# Side-chain changes in a minibinder against Neisseria dTTP/UTP pyrophosphatase

The binder covers a patch of Neisseria dTTP/UTP pyrophosphatase made up of one helix and the loops and strand beside it, where nonpolar side chains lie next to acidic ones.

Target sequence: MNTLYLGSNSPRRMQILTQLGYHVIKLPADIDEAVKVDETPACYVQRMAAEKNQTALALFLETNGAMPDFPLITADTCVVSDGIILGKPRSQAEAVKFLKLLSDTRHTVLTSVHIHYRGNAKNCLQTNHVAFKPLCSEEISAYVQSGEPMDKAGAYAVQGIGGIFIQSIEGSFSGIMGLPVYETVSMLQDLGYCSPLSALKP

Starting design, a 73-residue minibinder: NPPPEGTPGALRAFLRESARAYMLVRRALAKLVRDAARDGGDLEKAVNFALNVLEVLRKVFERRIRKVLAAMQ

Structure prediction before any mutation:
């Protein structure tokens, strides 16, 4: 059985890793998520993934008195429009505002992944581009009323109803969801951990 | 059950947990450094890792103590 620690509360990251066949144990990784003065979205998302990893590791040591014996994965994802990070909408009105900003334009989704295993670390910044069709006010209102946007960065879900707005994607679908599987498994293997396919040998 | 926030009991529990955390982390970091020294590992890397862990825990502790003190005014 391939066990992983996940320092994330994201159900999507849990789902992605579980679907790959890993046994996933959730760890606390709460940090101060404030953006620093003049911090770029790329620097911010990388810093968040790294700080979550450091915090999850330190809390594990605090609780257990020993280093983790399985890889510890943390990640952070942000939606960027015209250099501005679009977080989770704080209200239905803000969700409408975000969807109007994304309408008929191409925006960036950045996911950073940080993995620690046996005293070594790997990290990546995975970049995606998403093109939205033009959205009319009726579509935006209906989508916001569904509730799907309210717990999603940028007020949409690529895997959900929001997928009907997407004309094209350049990058990783799983990266847009919150955890790029190619990069994640590649880093695990570089750190000496088995891929999901190793468990499938006859 | 933890003591209510803003009480002397909450402060005592916080101090006890902080002392326990220090002891557990100290043991783990000491083992990591001893293992690097004994096994011919990179001692400087082990020490730098230990210092980084201590700095992260300092930030965690700072957030916790600020919350405890704010509850007591």
């Amino acid at each position: 059985m391939n066990t992983l620690y996940l320092g994330s509360n994201s159900p999507r990251r849990m789902q992605i890793l579980t679907q790959l066949g890993y046994h996933v144990i959730k760890l606390p990784a709460d940090i101060d998520e404030a953006v620093k003065v003049d911090e770029t979205p790329a620097c911010y998302v990388q810093r968040m993934a790294a700080e979550k990893n450091q915090t999850a590791l330190a809390l594990f040591l605090e609780t257990n008195g020993a280093m983790p014996d399985f890889p510890l994965i943390t990640a952070d994802t942000c939606v960027v429009s015209d250099g501005i990070i679009l977080g989770k909408p704080r209200s239905q009105a803000e969700a409408v505002k975000f969807l109007k900003l994304l309408s008929d334009t191409r925006h960036t989704v950045l996911t950073s992944v940080h993995i620690h295993y046996r005293g070594n670390a790997k990290n990546c910044l995975q970049t995606n581009h998403v093109a939205f069709k033009p959205l009319c006010s009726e579509e935006i209102s209906a989508y916001v009323q569904s509730g799907e946007p309210m717990d999603k960065a940028g007020a949409y879900a690529v895997q959900g109803i929001g997928g009907i707005f997407i004309q094209s994607i350049e990058g990783s679908f799983s990266g847009i969801m919150g955890l790029p599987v190619y990069e994640t498994v590649s880093m695990l293997q570089d750190l000496g951990y088995c891929s999901p396919l190793s468990a499938l040998k006859p | 059950n933890p003591p209510p926030e803003g009480t002397p009991g909450a402060l005592r529990a916080f101090l006890r947990e902080s002392a326990r955390a220090y002891m557990l982390v100290r043991r783990a970091l000491a083992k990591l450094v001893r293992d690097a020294a004994r096994d011919g590992g990179d001692l400087e890397k082990a020490v730098n890792f230990a210092l980084n862990v201590l700095e992260v825990l300092r930030k965690v502790f700072e957030r916790r103590i600020r919350k405890v003190l704010a509850a007591m005014q």

At the start, the binder's first helix sets Ala21 and Val25 against target Glu62, with Val25 also meeting target Leu61 and Leu32 meeting target Met67. Its second helix adds packing from Phe49, Val53 and Val56, and a salt bridge from Arg64. All structures and binding effects here are computed rather than measured. Each step changes the current lead, the best design so far, and is compared with it.

## Step 1: K45N and N52Y

Following K45N and N52Y, the complex is predicted to be less stable. Beforehand, these second-helix residues only graze the target, Lys45 at Asn120 and Asn52 at Gln54. The variant has no reliably modelled pose, and the effects of the two changes cannot be separated. Neither is kept.

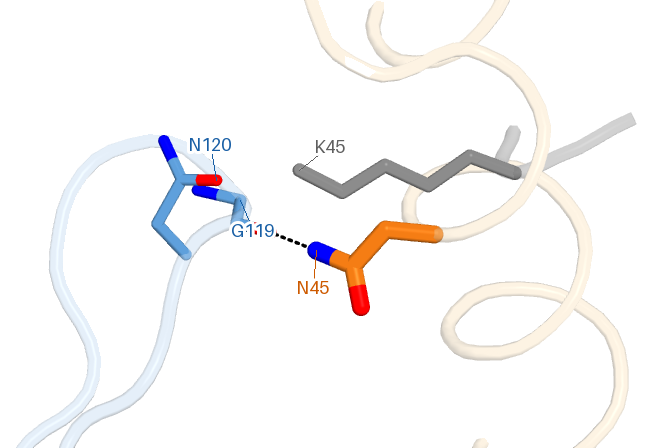
K45N near target Gly119 and Asn120, with the old side chain in gray, the new one in orange and target residues in blue. Dashes in these pictures mark polar contacts in a single prediction; the text follows the consensus of the predictions, so the two can differ.

## Step 2: V60T

The V60T variant is predicted to bind about as well as the current lead. Valine and the similarly shaped threonine both just brush target Leu59 from the second helix, so a hydroxyl probably has little to disturb. Valine stays.

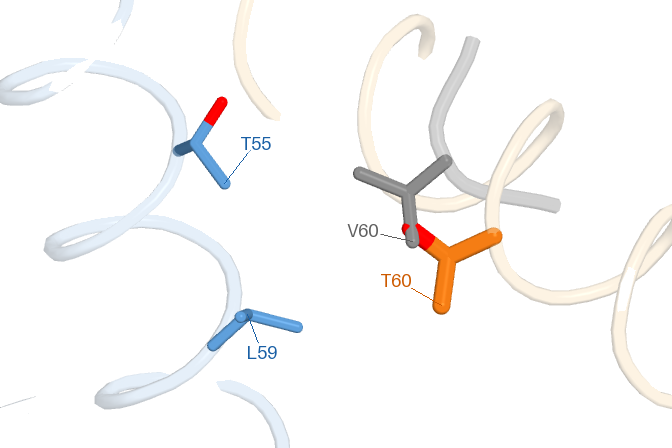
V60T beside target Thr55 and Leu59.

## Step 3: F49R

What F49R does to predicted binding is reduce it. Binder Phe49, on the second helix, rests against target Leu57 and Met67, while the arginine variant cannot be placed with confidence. A charged group is probably a poor partner for these nonpolar side chains. Phenylalanine stays.

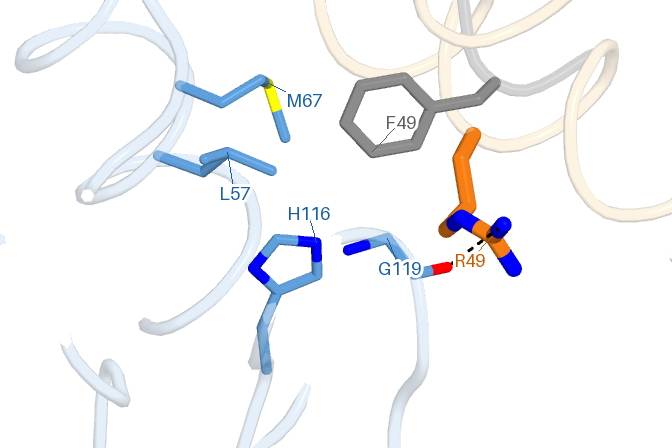
F49R with target Leu57, Met67, His116 and Gly119.

## Step 4: L57K

Following L57K, the modelled complex is less stable. The binder's Leu57, on the second helix, makes only glancing contact with target Ala58. Lysine might seem suited to nearby target Glu62, but its placement is uncertain and the contacts do not explain the loss. The change is dropped.

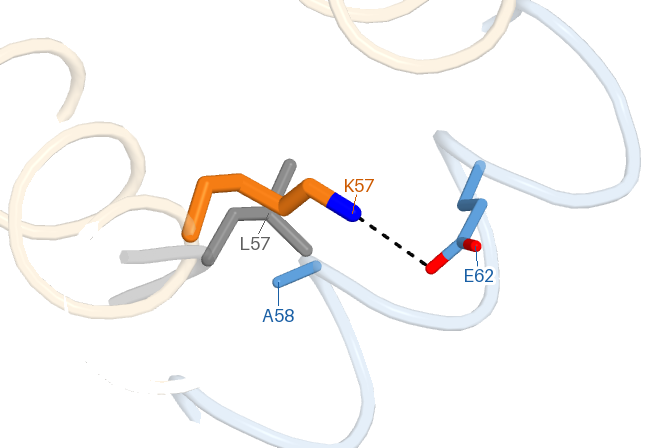
L57K near target Ala58 and Glu62.

## Step 5: L24F

The L24F variant is expected to bind worse. Binder Leu24, on the first helix, skims target Gly65 in a loop. No dependable pose emerges with phenylalanine, whose rigid ring may be hard to accommodate there. Leucine stays.

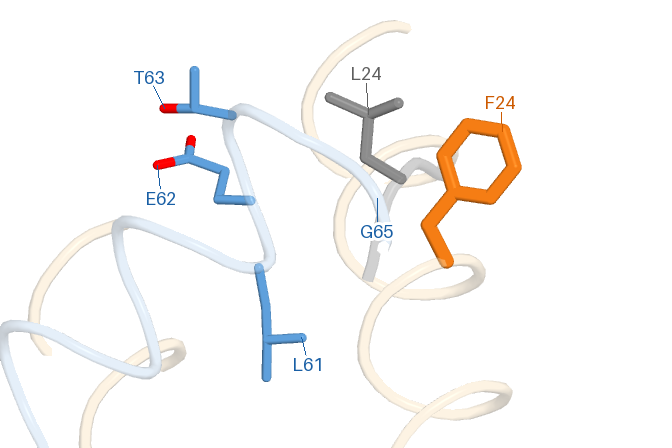
L24F with target Leu61, Glu62, Thr63 and Gly65.

## Step 6: A21K

The predicted effect of A21K on binding is a large improvement. Like alanine, lysine lies against target Glu62. Its longer chain and positive charge plausibly complement that acidic residue, although no salt bridge between them is modelled. This variant becomes the current lead.

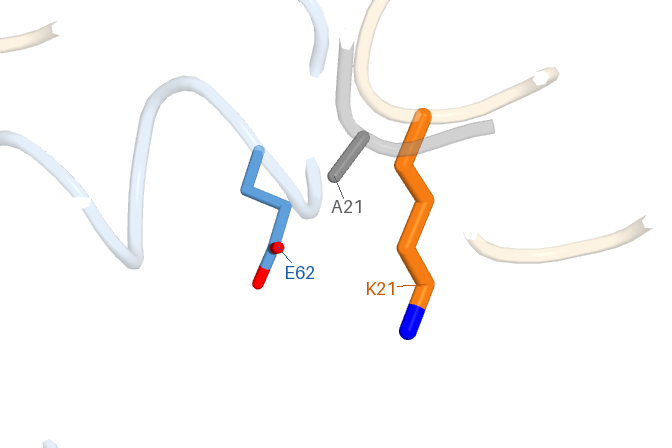
A21K beside target Glu62.

## Step 7: N52H and V60W

With N52H and V60W, the computed complex is far less stable. In the current lead, binder Asn52 grazes target Gln54, and binder Val60 now sits against target Leu59. The variant's pose is unresolved. Tryptophan may crowd the target helix, but histidine could also be responsible. Both changes are dropped.

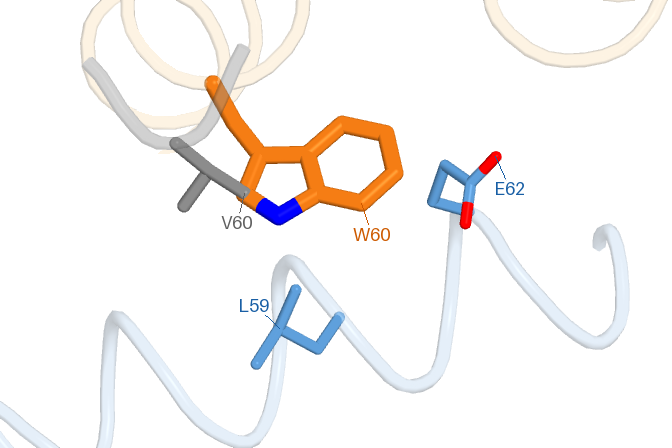
V60W near target Leu59 and Glu62.

## Step 8: V60I

The V60I variant is expected to bind about as well as the current lead. Isoleucine keeps valine's contact with target Leu59, and its extra carbon brings no evident benefit. Valine stays.

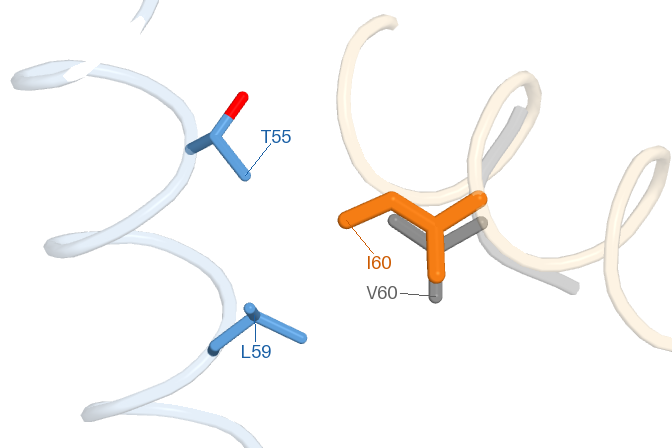
V60I beside target Thr55 and Leu59.

## Step 9: F49W

What F49W does to modelled binding is weaken it. Binder Phe49 contacts target Met67 in the current lead, and tryptophan reaches target Leu57 as well. However, binder Lys45 loses its hydrogen bond to the backbone of target Gly119, suggesting that the larger ring shifts its neighbors. The change is not kept.

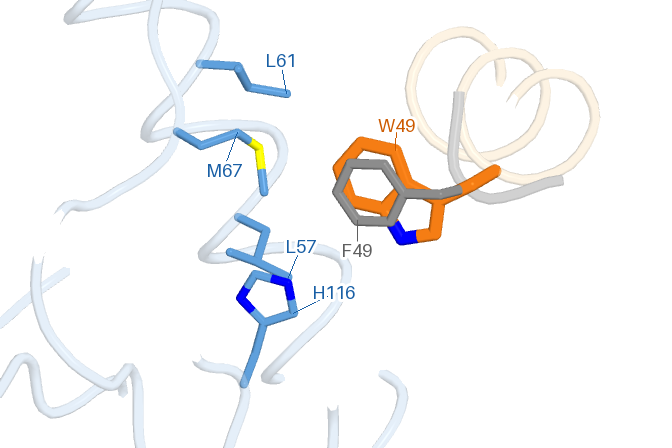
F49W with target Leu57, Leu61, Met67 and His116.

## Step 10: L24M

Following L24M, the complex is predicted to be about equally stable. The flexible methionine settles against target Gly65, which leucine only skims, but the closer contact appears to add little. Leucine stays.

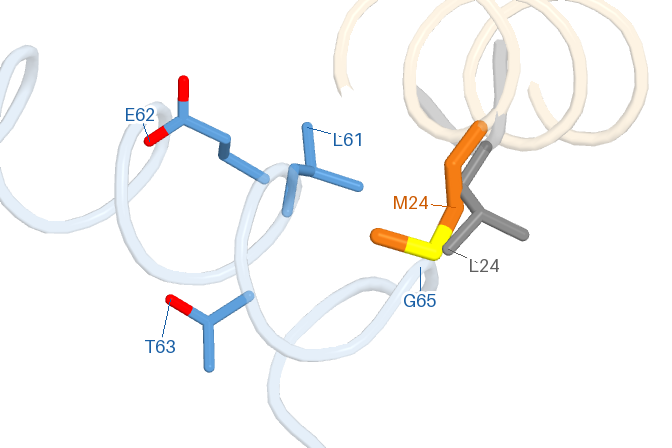
L24M with target Leu61, Glu62, Thr63 and Gly65.

## Step 11: L57H

The L57H variant is predicted to bind better. In the current lead, binder Leu57 lies against target Ala58 and Glu62. Histidine keeps both contacts and adds a hydrogen bond to Glu62. Its compact ring may position a donor in a way that lysine, tried on the starting design, does not.

Elsewhere, binder Leu24 gains packing with target Glu62 and Gly65, as does binder Ala28 with target Ala66. Binder Lys45 loses its hydrogen bond to target Gly119, and binder Val56 leaves target Ala58. L57H joins A21K in the current lead.

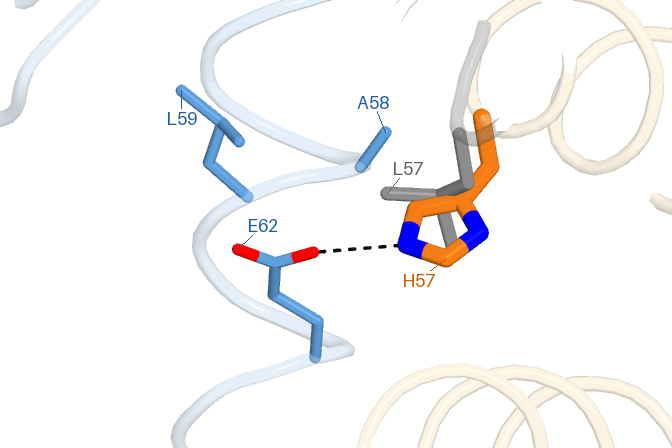
L57H near target Ala58, Leu59 and Glu62.

## Step 12: K21Y

The effect of K21Y is a large drop in predicted binding. Binder Lys21 rests on target Glu62, whereas the tyrosine variant has no trustworthy pose. Since alanine also ranks far below lysine, positive charge is probably valuable here, though the ring's bulk may matter too. Lysine stays.

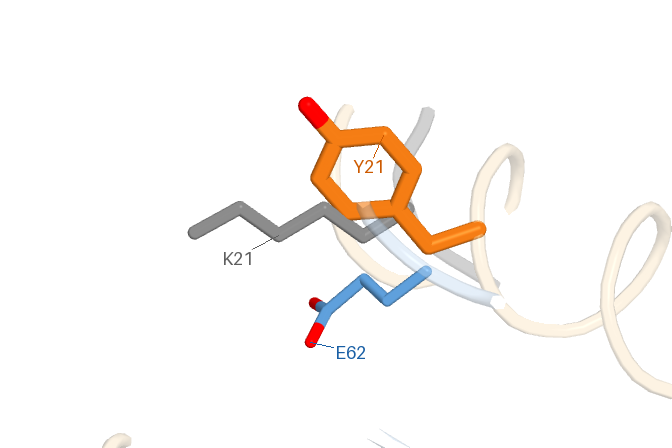
K21Y beside target Glu62.

## Step 13: R64D

Following R64D, the modelled complex is far less stable. Binder Arg64 forms a salt bridge with target Glu62. The aspartate variant cannot be placed reliably, but reversing the charge would remove that pairing and could repel the glutamate. Arginine stays.

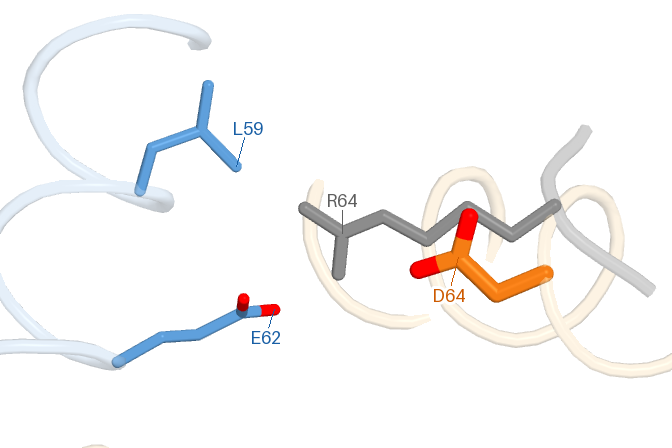
R64D near target Leu59 and Glu62.

## Step 14: L24T

The L24T variant is computed to bind about as well as the current lead. Leucine lies against target Glu62 and Gly65, while the shorter threonine only brushes these and target Leu61. Packing also disappears between binder Ala28 and target Ala66, and between binder His57 and target Glu62. These contacts appear dispensable, but with no gain, leucine stays.

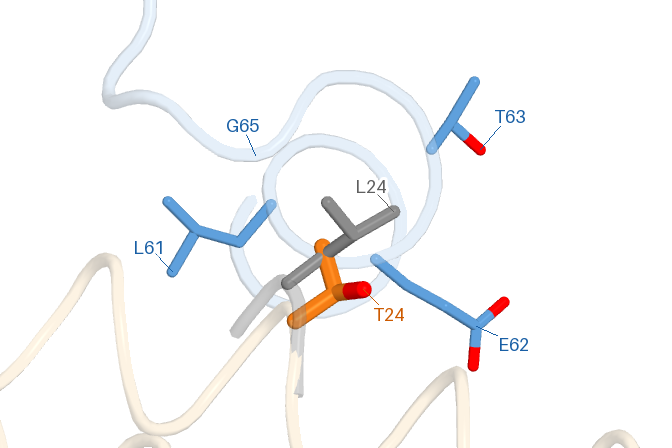
L24T with target Leu61, Glu62, Thr63 and Gly65.

## Step 15: L32F and V56A

What L32F and V56A together do to predicted binding is improve it. Binder Leu32 has no persistent target contact in the current lead, whereas phenylalanine reaches target Gly119. Binder Val56 touches target Gln54 and Thr55, and alanine keeps only Gln54.

Along the binder's second helix, Asn52 gains packing with target Gln54 and Val53 with target Leu57, while Lys59 forms a salt bridge with target Glu51. Binder Leu24, Ala28 and His57 lose packing with target Gly65, Ala66 and Glu62, respectively. More bulk on one helix and less on the other may reseat the binder, but neither change can be credited alone. Both are kept.

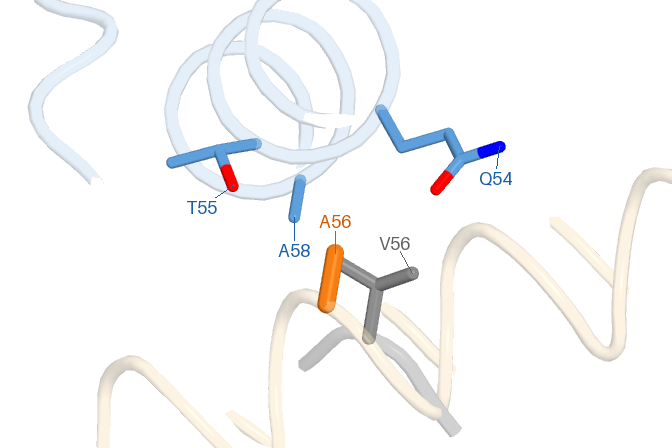
V56A near target Gln54, Thr55 and Ala58.

## The design with A21K, L32F, V56A and L57H

The best design of the series carries these four changes. It is predicted to bind far better than the start, and its interface is modelled with confidence.

Its sequence: NPPPEGTPGALRAFLRESARKYMLVRRALAKFVRDAARDGGDLEKAVNFALNVLEAHRKVFERRIRKVLAAMQ

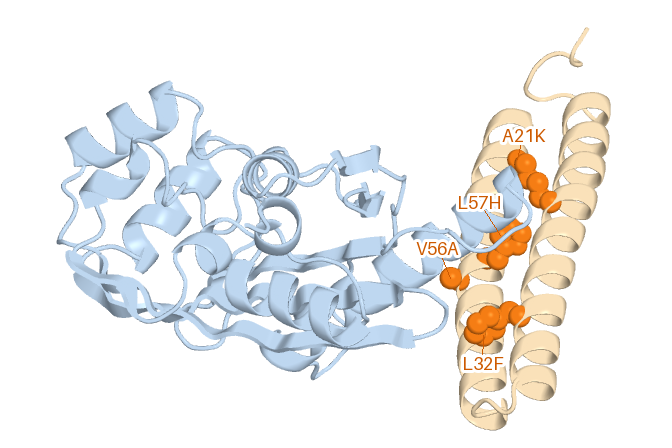
The whole final complex, with the target in pale blue, the binder in pale orange and the side chains that differ from the start as orange spheres.

## What this target wants from a binder

The predictions favor surrounding target Glu62 with positive charge and hydrogen-bond donors, supplied by binder Lys21, His57 and Arg64. They strongly disfavor tyrosine at binder position 21 and aspartate at 64. Charge alone seems insufficient, since lysine at binder position 57 ranks below leucine.

Over the nonpolar patch, they favor binder Phe49, which meets target Leu57, Met67 and His116 in the best design, above either arginine or the larger tryptophan. Binder Val25, Ala28 and Leu29 cover target Leu61, though none of them is varied. Binder Phe32 and Ala56 are favored as a pair.

Other binder positions allow more freedom. Position 24 accepts leucine, methionine or threonine, but fares worse with phenylalanine. Position 60 accepts the beta-branched valine, threonine or isoleucine beside target Leu59. The predictions argue against K45N with N52Y, and strongly against N52H with V60W, without showing which change in either pair carries the cost.